Target, protein yippee-like from Leotiomyceta, possibly a single domain of it: MDLACTNCKTLLGNERNIESRRFRGHLGKAILITDVVGVKEGELLERNLTTGRHIVRDISCRGCNEVVGWTYVMADEPSEKYKLGKFILEDELLQKVEPSREKNDPTPSLSKL

Starting design, a 91-residue minibinder: QNLKVKLTNEEFAAIARVYYAYIAKNIPVPESFEKKVIKFYDKHGLAPDQSVPKEVEEVEFSKEELEEILEMAKNVDDEKAKKLIEELLKQ

Modelled complex:
Amino acid sequence: MDLACTNCKTLLGNERNIESRRFRGHLGKAILITDVVGVKEGELLERNLTTGRHIVRDISCRGCNEVVGWTYVMADEPSEKYKLGKFILEDELLQKVEPSREKNDPTPSLSKL
Amino acid sequence: QNLKVKLTNEEFAAIARVYYAYIAKNIPVPESFEKKVIKFYDKHGLAPDQSVPKEVEEVEFSKEELEEILEMAKNVDDEKAKKLIEELLKQ
Repeated sequence: MDLACTNCKTLLGNERNIESRRFRGHLGKAILITDVVGVKEGELLERNLTTGRHIVRDISCRGCNEVVGWTYVMADEPSEKYKLGKFILEDELLQKVEPSREKNDPTPSLSKL
Repeated sequence: QNLKVKLTNEEFAAIARVYYAYIAKNIPVPESFEKKVIKFYDKHGLAPDQSVPKEVEEVEFSKEELEEILEMAKNVDDEKAKKLIEELLKQ
């Protein structure tokens, strides 16, 4: 299943790239995911997380500019380095969508127009 | 034997981060440890920006549980968690 922004339906990723659904973000449940699309990365931010000092960038939906999560750039603790280059997406800001277009989408395609 | 210990928020979080390293790889974690980690974050409403450790209530660990968490800490190369668990096991 594809993962889309719940606000504007912009494609953000795919479930096959999820490493874990058991992470936590600001809004509750979050996913740790290895690859995302459709986002903009913000400035480097120093975060003193309960798991140690990190440097992250917020990631925002390109379609609506809502912050949907962050990416890990640096971690002080060696045990946290597995997160580097990976992403957190807030579960509440996501919706699952069908990736295939072989089955007719009930919504008319703009390509027909 | 069960051990009742007092841990600061920072000390517990140092142990708890081992949990996240394991679940990121879908490796099983002891249920009792998972419940303690989830309870800690739910109780304190912690998010990435949480800044001040608070003294936590007494936490009860079995010796077997601490030994399992010690092996987890070794496998993810978490020296701070390892040292803390080793000190707890000396009691």

The site is mostly loops, including target residues E19, R22 to H26, L49 to T51 and E77, bordered by strand residue W70 and helical residues S79, E80 and Y82. The binder meets it with its first two helices and several loop residues. Nothing here is measured: structures and effects on binding are all computational predictions. Each mutant is made from the incumbent, the best design so far, and compared with it.

## Mutant 1: R17P and I23V

When R17P and I23V enter the starting design, predicted binding declines. Both sit in helix 1. Binder R17 lies against target T51, E77 and E80, hydrogen-bonding to the T51 backbone and forming a salt bridge with E77, while binder I23 rests on target R22 and F23. The mutant has no reliable placement. Proline removes the charge and could distort the helix, but the two swaps cannot be separated here.

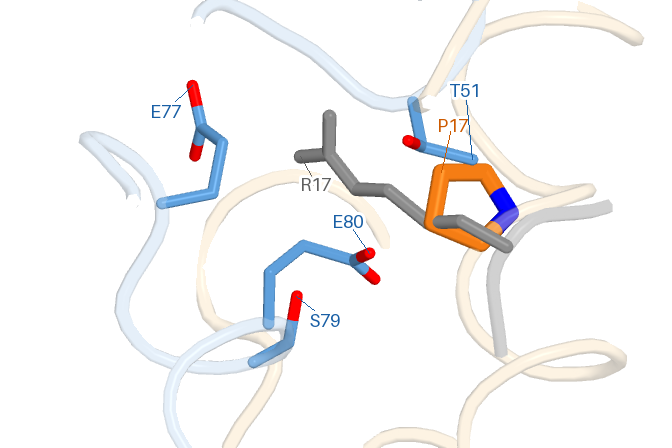
R17P overlaid on the earlier pose near target T51, E77 and E80, with the old side chain gray, the new one orange and target residues blue. Dashes in these pictures mark polar contacts in a single prediction; a bond that most other predictions lack is treated as absent in the text.

## Mutant 2: A13K and D49Q

The A13K and D49Q variant loses a great deal of predicted affinity. Binder A13, in helix 1, sits against target T50, and binder loop residue D49 touches target R47. With the mutant's pose uncertain, one can only infer that lysine crowds a space suited to alanine, or that glutamine forfeits a helpful negative charge near the arginine.

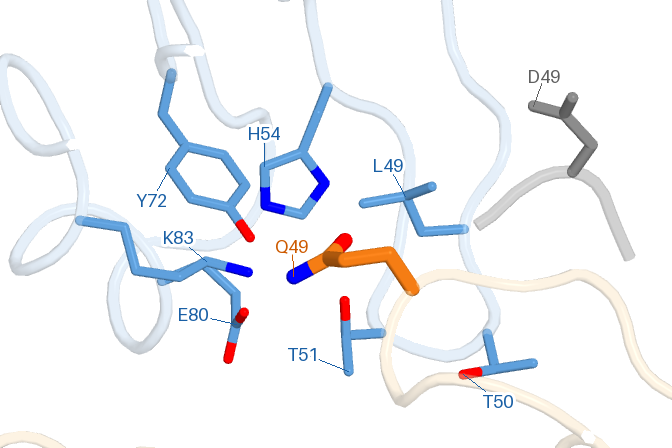
D49Q overlaid on the earlier pose, with target L49, T50, T51 and H54.

## Mutant 3: E34L

The predicted effect of E34L on affinity is detrimental. Binder E34, in helix 2, forms a salt bridge with target R22. Leucine cannot pair with that charge, which probably explains the loss, although the modelled complex is too uncertain to show new contacts.

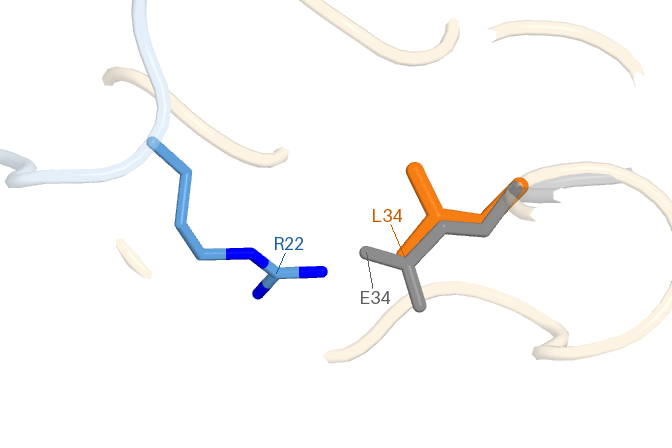
E34L overlaid on the earlier pose beside target R22.

## Mutant 4: Y41F and D78M

Against the incumbent, Y41F with D78M is predicted to make a poorer binder. Binder Y41, in helix 2, leans on target R24 and T50 and hydrogen-bonds to T50. Binder loop residue D78 hydrogen-bonds to target S79 but lies near the like charge of target E77. No dependable pose emerges. Each swap removes a polar group, and those losses may outweigh any relief from repulsion.

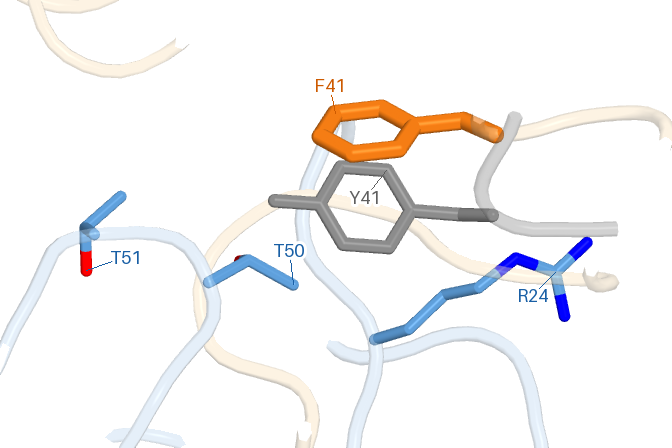
Y41F with target R24, T50 and T51.

## Mutant 5: F40Y

With F40Y, predicted binding moves upward. Binder F40, in helix 2, has no lasting contact with the target, whereas tyrosine reaches target T50. Binder A13 and Y20 gain contact with target T51, and binder Y41 trades its hydrogen bond to target T50 for one to the backbone of target G25. The added hydroxyl may suit this polar edge and help seat both helices. F40Y is carried forward.

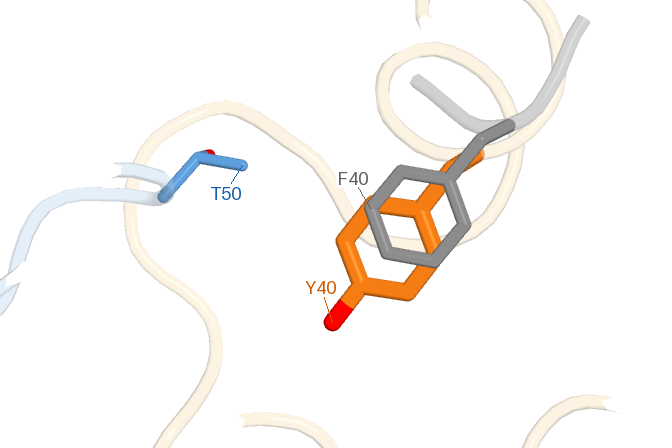
F40Y beside target T50.

## Mutant 6: I23V

The binder is altered by I23V alone, and its predicted grip is greatly loosened. Binder I23 covers target R22 and F23, and with valine the binder cannot be placed reliably. Losing a methyl group may thin the nonpolar contact more than this version of the interface can bear.

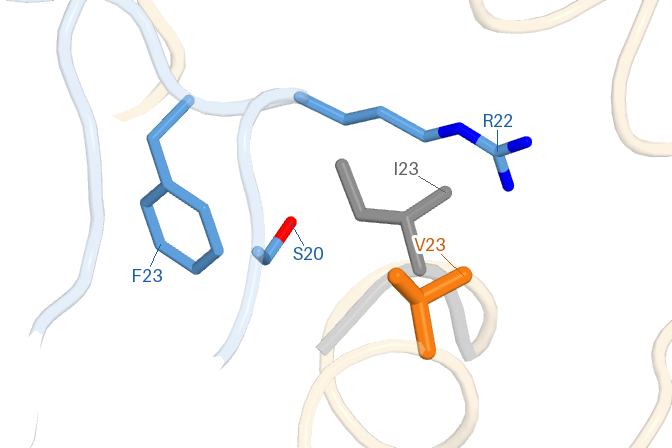
I23V with target S20, R22 and F23.

## Mutant 7: K6E and I23V

When K6E and I23V are introduced together, predicted binding declines sharply. Binder K6, in strand 1, makes no regular target contact, and the pose is again uncertain. Shortening the side chain against target R22 and F23 is enough for a large loss in mutant 6, so the charge reversal offers no evident rescue.

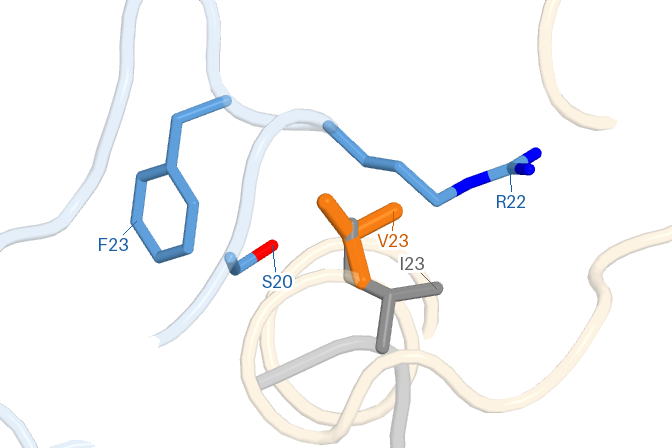
I23V, from the mutant also carrying K6E, with target S20, R22 and F23.

## Mutant 8: I23H and A24F

The I23H and A24F variant is expected to lose much of its affinity. Binder I23 meets target R22 and F23, and binder A24 nestles against target F23 and Y82. The mutant finds no trustworthy pose. Histidine brings polarity to this aromatic patch and phenylalanine brings bulk, and either could spoil the fit.

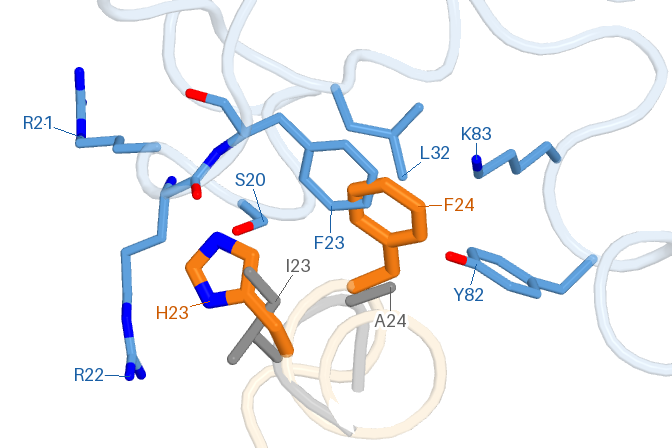
A24F and I23H overlaid on the earlier pose, with target R22, F23 and Y82.

## Mutant 9: A21F and I23V

The predicted effect of A21F with I23V is strongly beneficial. In helix 1, binder F21 touches target Y82 as alanine does, but offers a whole aromatic ring. Binder V23 keeps the contacts with target R22 and F23, and its backbone gains a hydrogen bond to target S20. Binder D77 gains a backbone hydrogen bond with target S79, while binder K80 leaves target E77.

Since I23V alone harms the same incumbent, A21F makes the difference, perhaps by anchoring the helix more firmly on target Y82. Whether valine helps in its company or is merely tolerated is untested. Both swaps are carried forward.

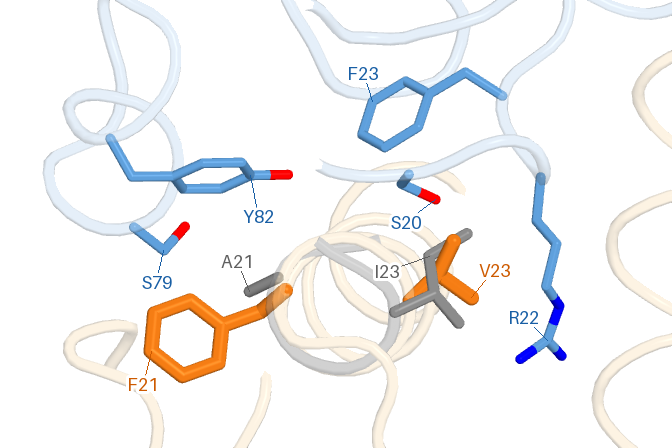
I23V and A21F with target S20, R22, F23 and Y82.

## Mutant 10: A16H and N26Y

Against the incumbent, A16H with N26Y is predicted to make a far poorer binder. Binder A16, in helix 1, only grazes target T50 and T51, and binder loop residue N26 hydrogen-bonds to the backbone of target E19. The mutant's placement is unresolved. Histidine may crowd the threonines, or tyrosine may be too long to preserve the hydrogen bond.

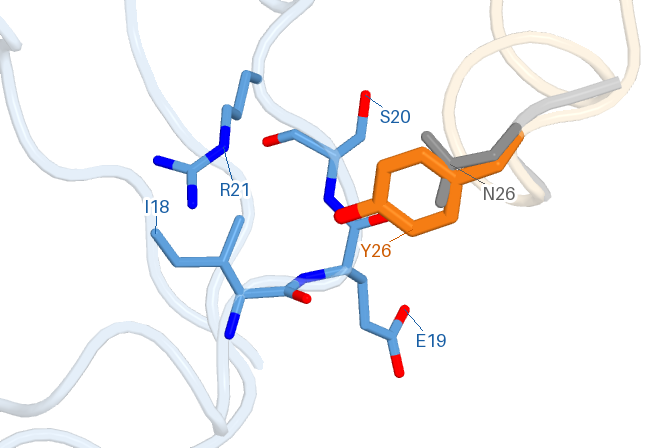
N26Y overlaid on the earlier pose near target E19, S20 and R21.

## Mutant 11: E34G

With E34G, predicted binding moves steeply downward. Glycine removes the side chain that pairs with target R22 and may also weaken helix 2. No credible pose remains, but the result agrees with E34L in pointing to the salt bridge.

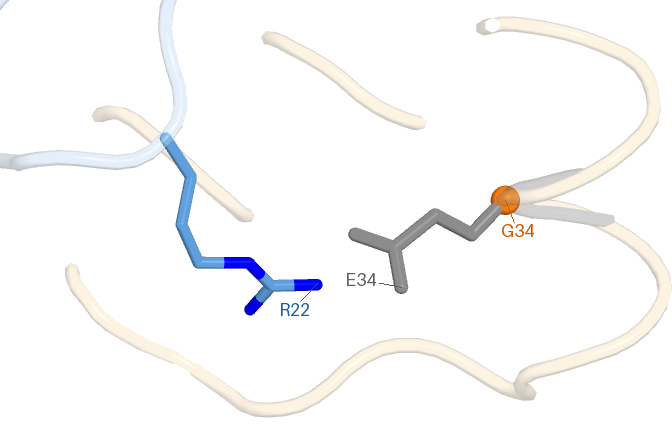
E34G overlaid on the earlier pose beside target R22.

## Mutant 12: E34Y

The binder is altered by E34Y, and its modelled grip is much loosened. Tyrosine lies against target R22 but makes no salt bridge. Binder V23 also loses its hydrogen bond to target S20, and binder Y40 its contact with target T50. Touching the arginine is apparently no substitute for matching its charge.

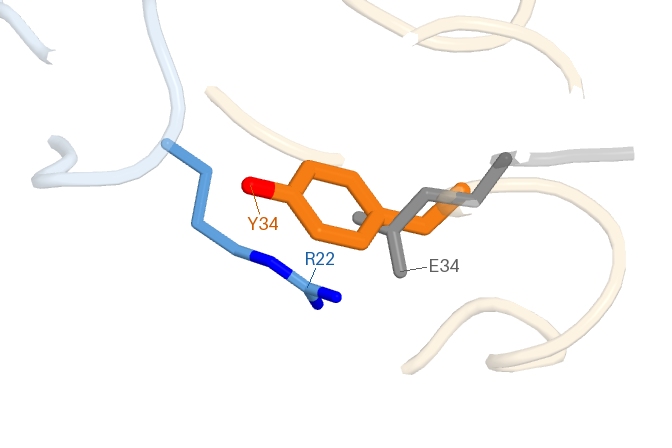
E34Y beside target R22.

## Mutant 13: R17Q and Y41L

When R17Q and Y41L enter the incumbent, predicted binding falls sharply. Glutamine cannot reproduce binder R17's salt bridge with target E77, and leucine cannot make binder Y41's hydrogen bond to the backbone of target G25. The pose is undetermined, and either loss could be responsible.

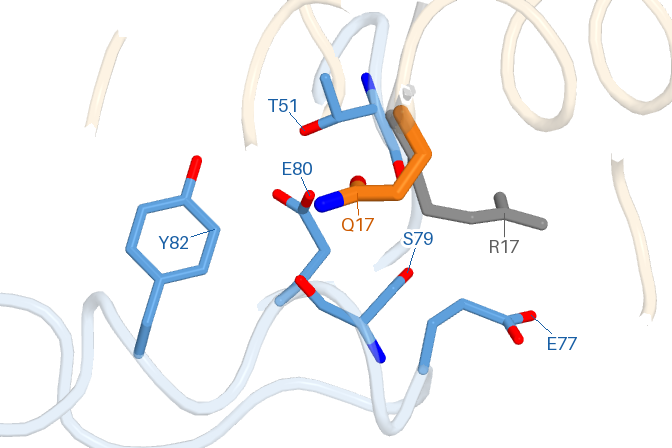
R17Q overlaid on the earlier pose, with target T51, E77 and E80.

## Mutant 14: R17F and V76L

The R17F and V76L variant loses predicted affinity by a wide margin. Phenylalanine puts an uncharged ring where binder R17 engages target T51, E77 and E80, while binder loop residue V76 only brushes target S79. The complex is not reliably modelled. Losing arginine is the likelier cause, though position 17 is never changed alone.

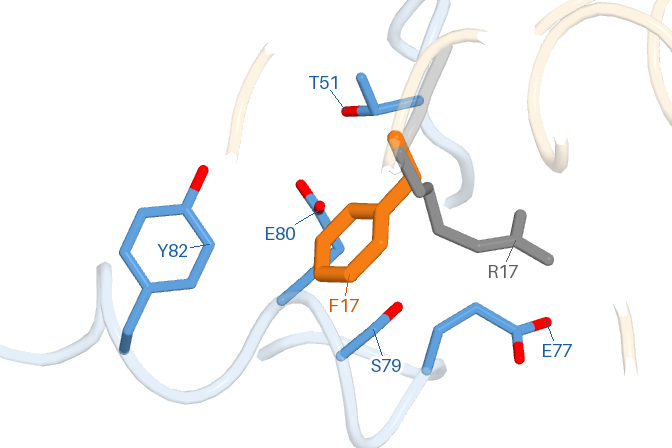
R17F overlaid on the earlier pose, with target T51, E77 and E80.

## Mutant 15: E34L and Y41F

The expected effect of E34L with Y41F is severely detrimental. The swaps remove the carboxylate that pairs with target R22 and the hydroxyl that reaches the backbone of target G25, and no clear pose results. E34L is harmful alone in the starting design, so phenylalanine's share is unknown.

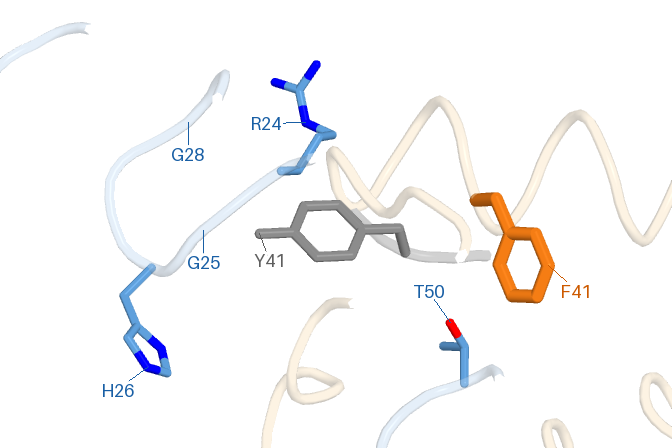
Y41F with target R24, G25, H26 and T50.

## Mutant 16: V23G and Y41L

Against the incumbent, V23G with Y41L is predicted to make a much poorer binder. Binder G23 keeps the backbone hydrogen bond to target S20 but no longer covers target R22 and F23. Binder L41 touches target R24 and T50, without tyrosine's bond to target G25.

Binder Y19, Y20 and I27 pick up target R22, while binder A24, Y40 and L46 lose target F23, T50 and L49, respectively. The new contacts seem not to repay the lost nonpolar cover and polar bond.

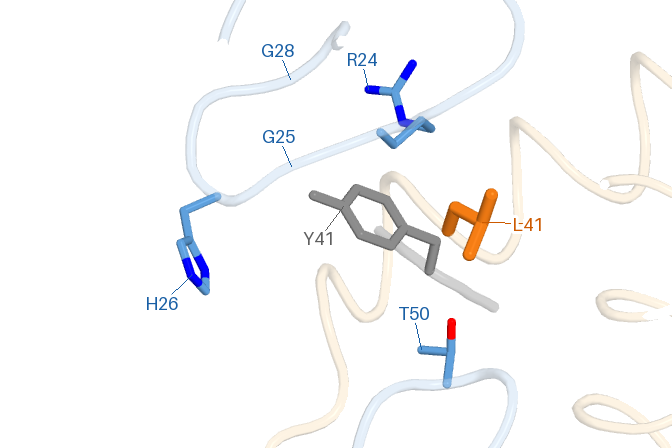
Y41L with target R24, G25 and T50.

## Mutant 17: K39R and Y41E

With K39R and Y41E, predicted binding moves upward. Binder position 39, in helix 2, has no consistent target contact as lysine or arginine. Binder E41 gives up tyrosine's hydrogen bond to target G25, but forms a salt bridge with target R24 and hydrogen-bonds to T50. Binder K80 regains target E77, while binder D77 loses its bond to target S79. The new charge pair is the probable source of the gain, although neither swap is tested alone. Both are kept.

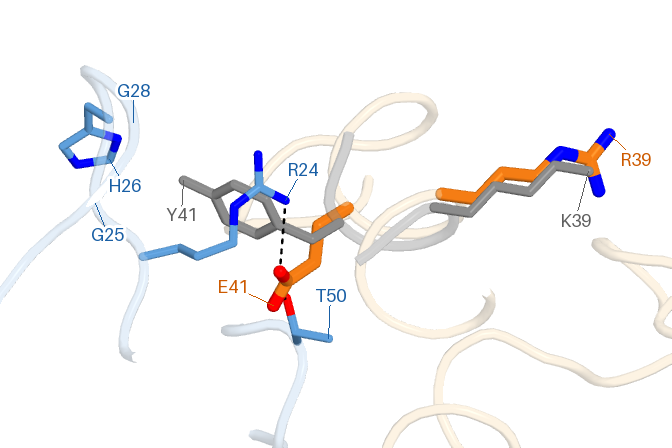
Y41E and K39R with target R24, G25 and T50.

## What the target wants

The overall best is mutant 17, which carries A21F, I23V, K39R, F40Y and Y41E. It is predicted to bind far better than the start, with a confidently modelled interface.

Final design: QNLKVKLTNEEFAAIARVYYFYVAKNIPVPESFEKKVIRYEDKHGLAPDQSVPKEVEEVEFSKEELEEILEMAKNVDDEKAKKLIEELLKQ

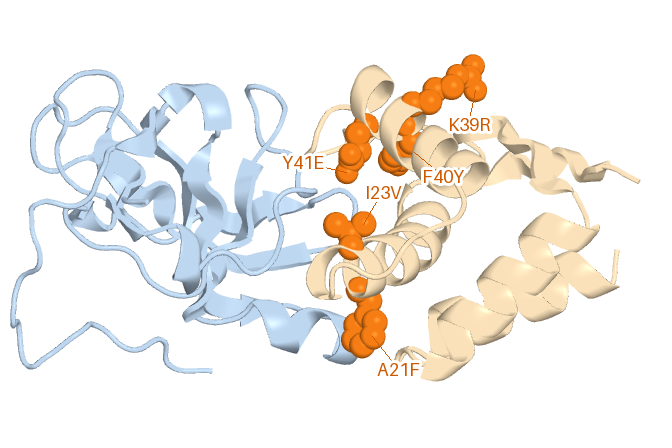
The final complex, with the target pale blue, the binder pale orange and the side chains that differ from the start as orange spheres.

The predictions favor matched charges: glutamate at binder position 34 for target R22, acidic side chains at binder 41 and 42 for target R24, and arginine at binder 17 for target E77 and the T51 backbone. Binder N26 and D78 add hydrogen bonds to target E19 and S79.

Against target F23 and Y82, they favor nonpolar cover from binder Y20, F21, V23 and A24, with valine succeeding only alongside F21. Near target T50 and T51, they favor tyrosine at binder 40 and retain small alanines at 13 and 16.

The clearest change to avoid is an uncharged residue at binder 34. Evidence from paired swaps also argues against replacing binder R17, putting purely nonpolar side chains at 41 or glycine or histidine at 23, and adding bulk at 13, 16, 24 or 26.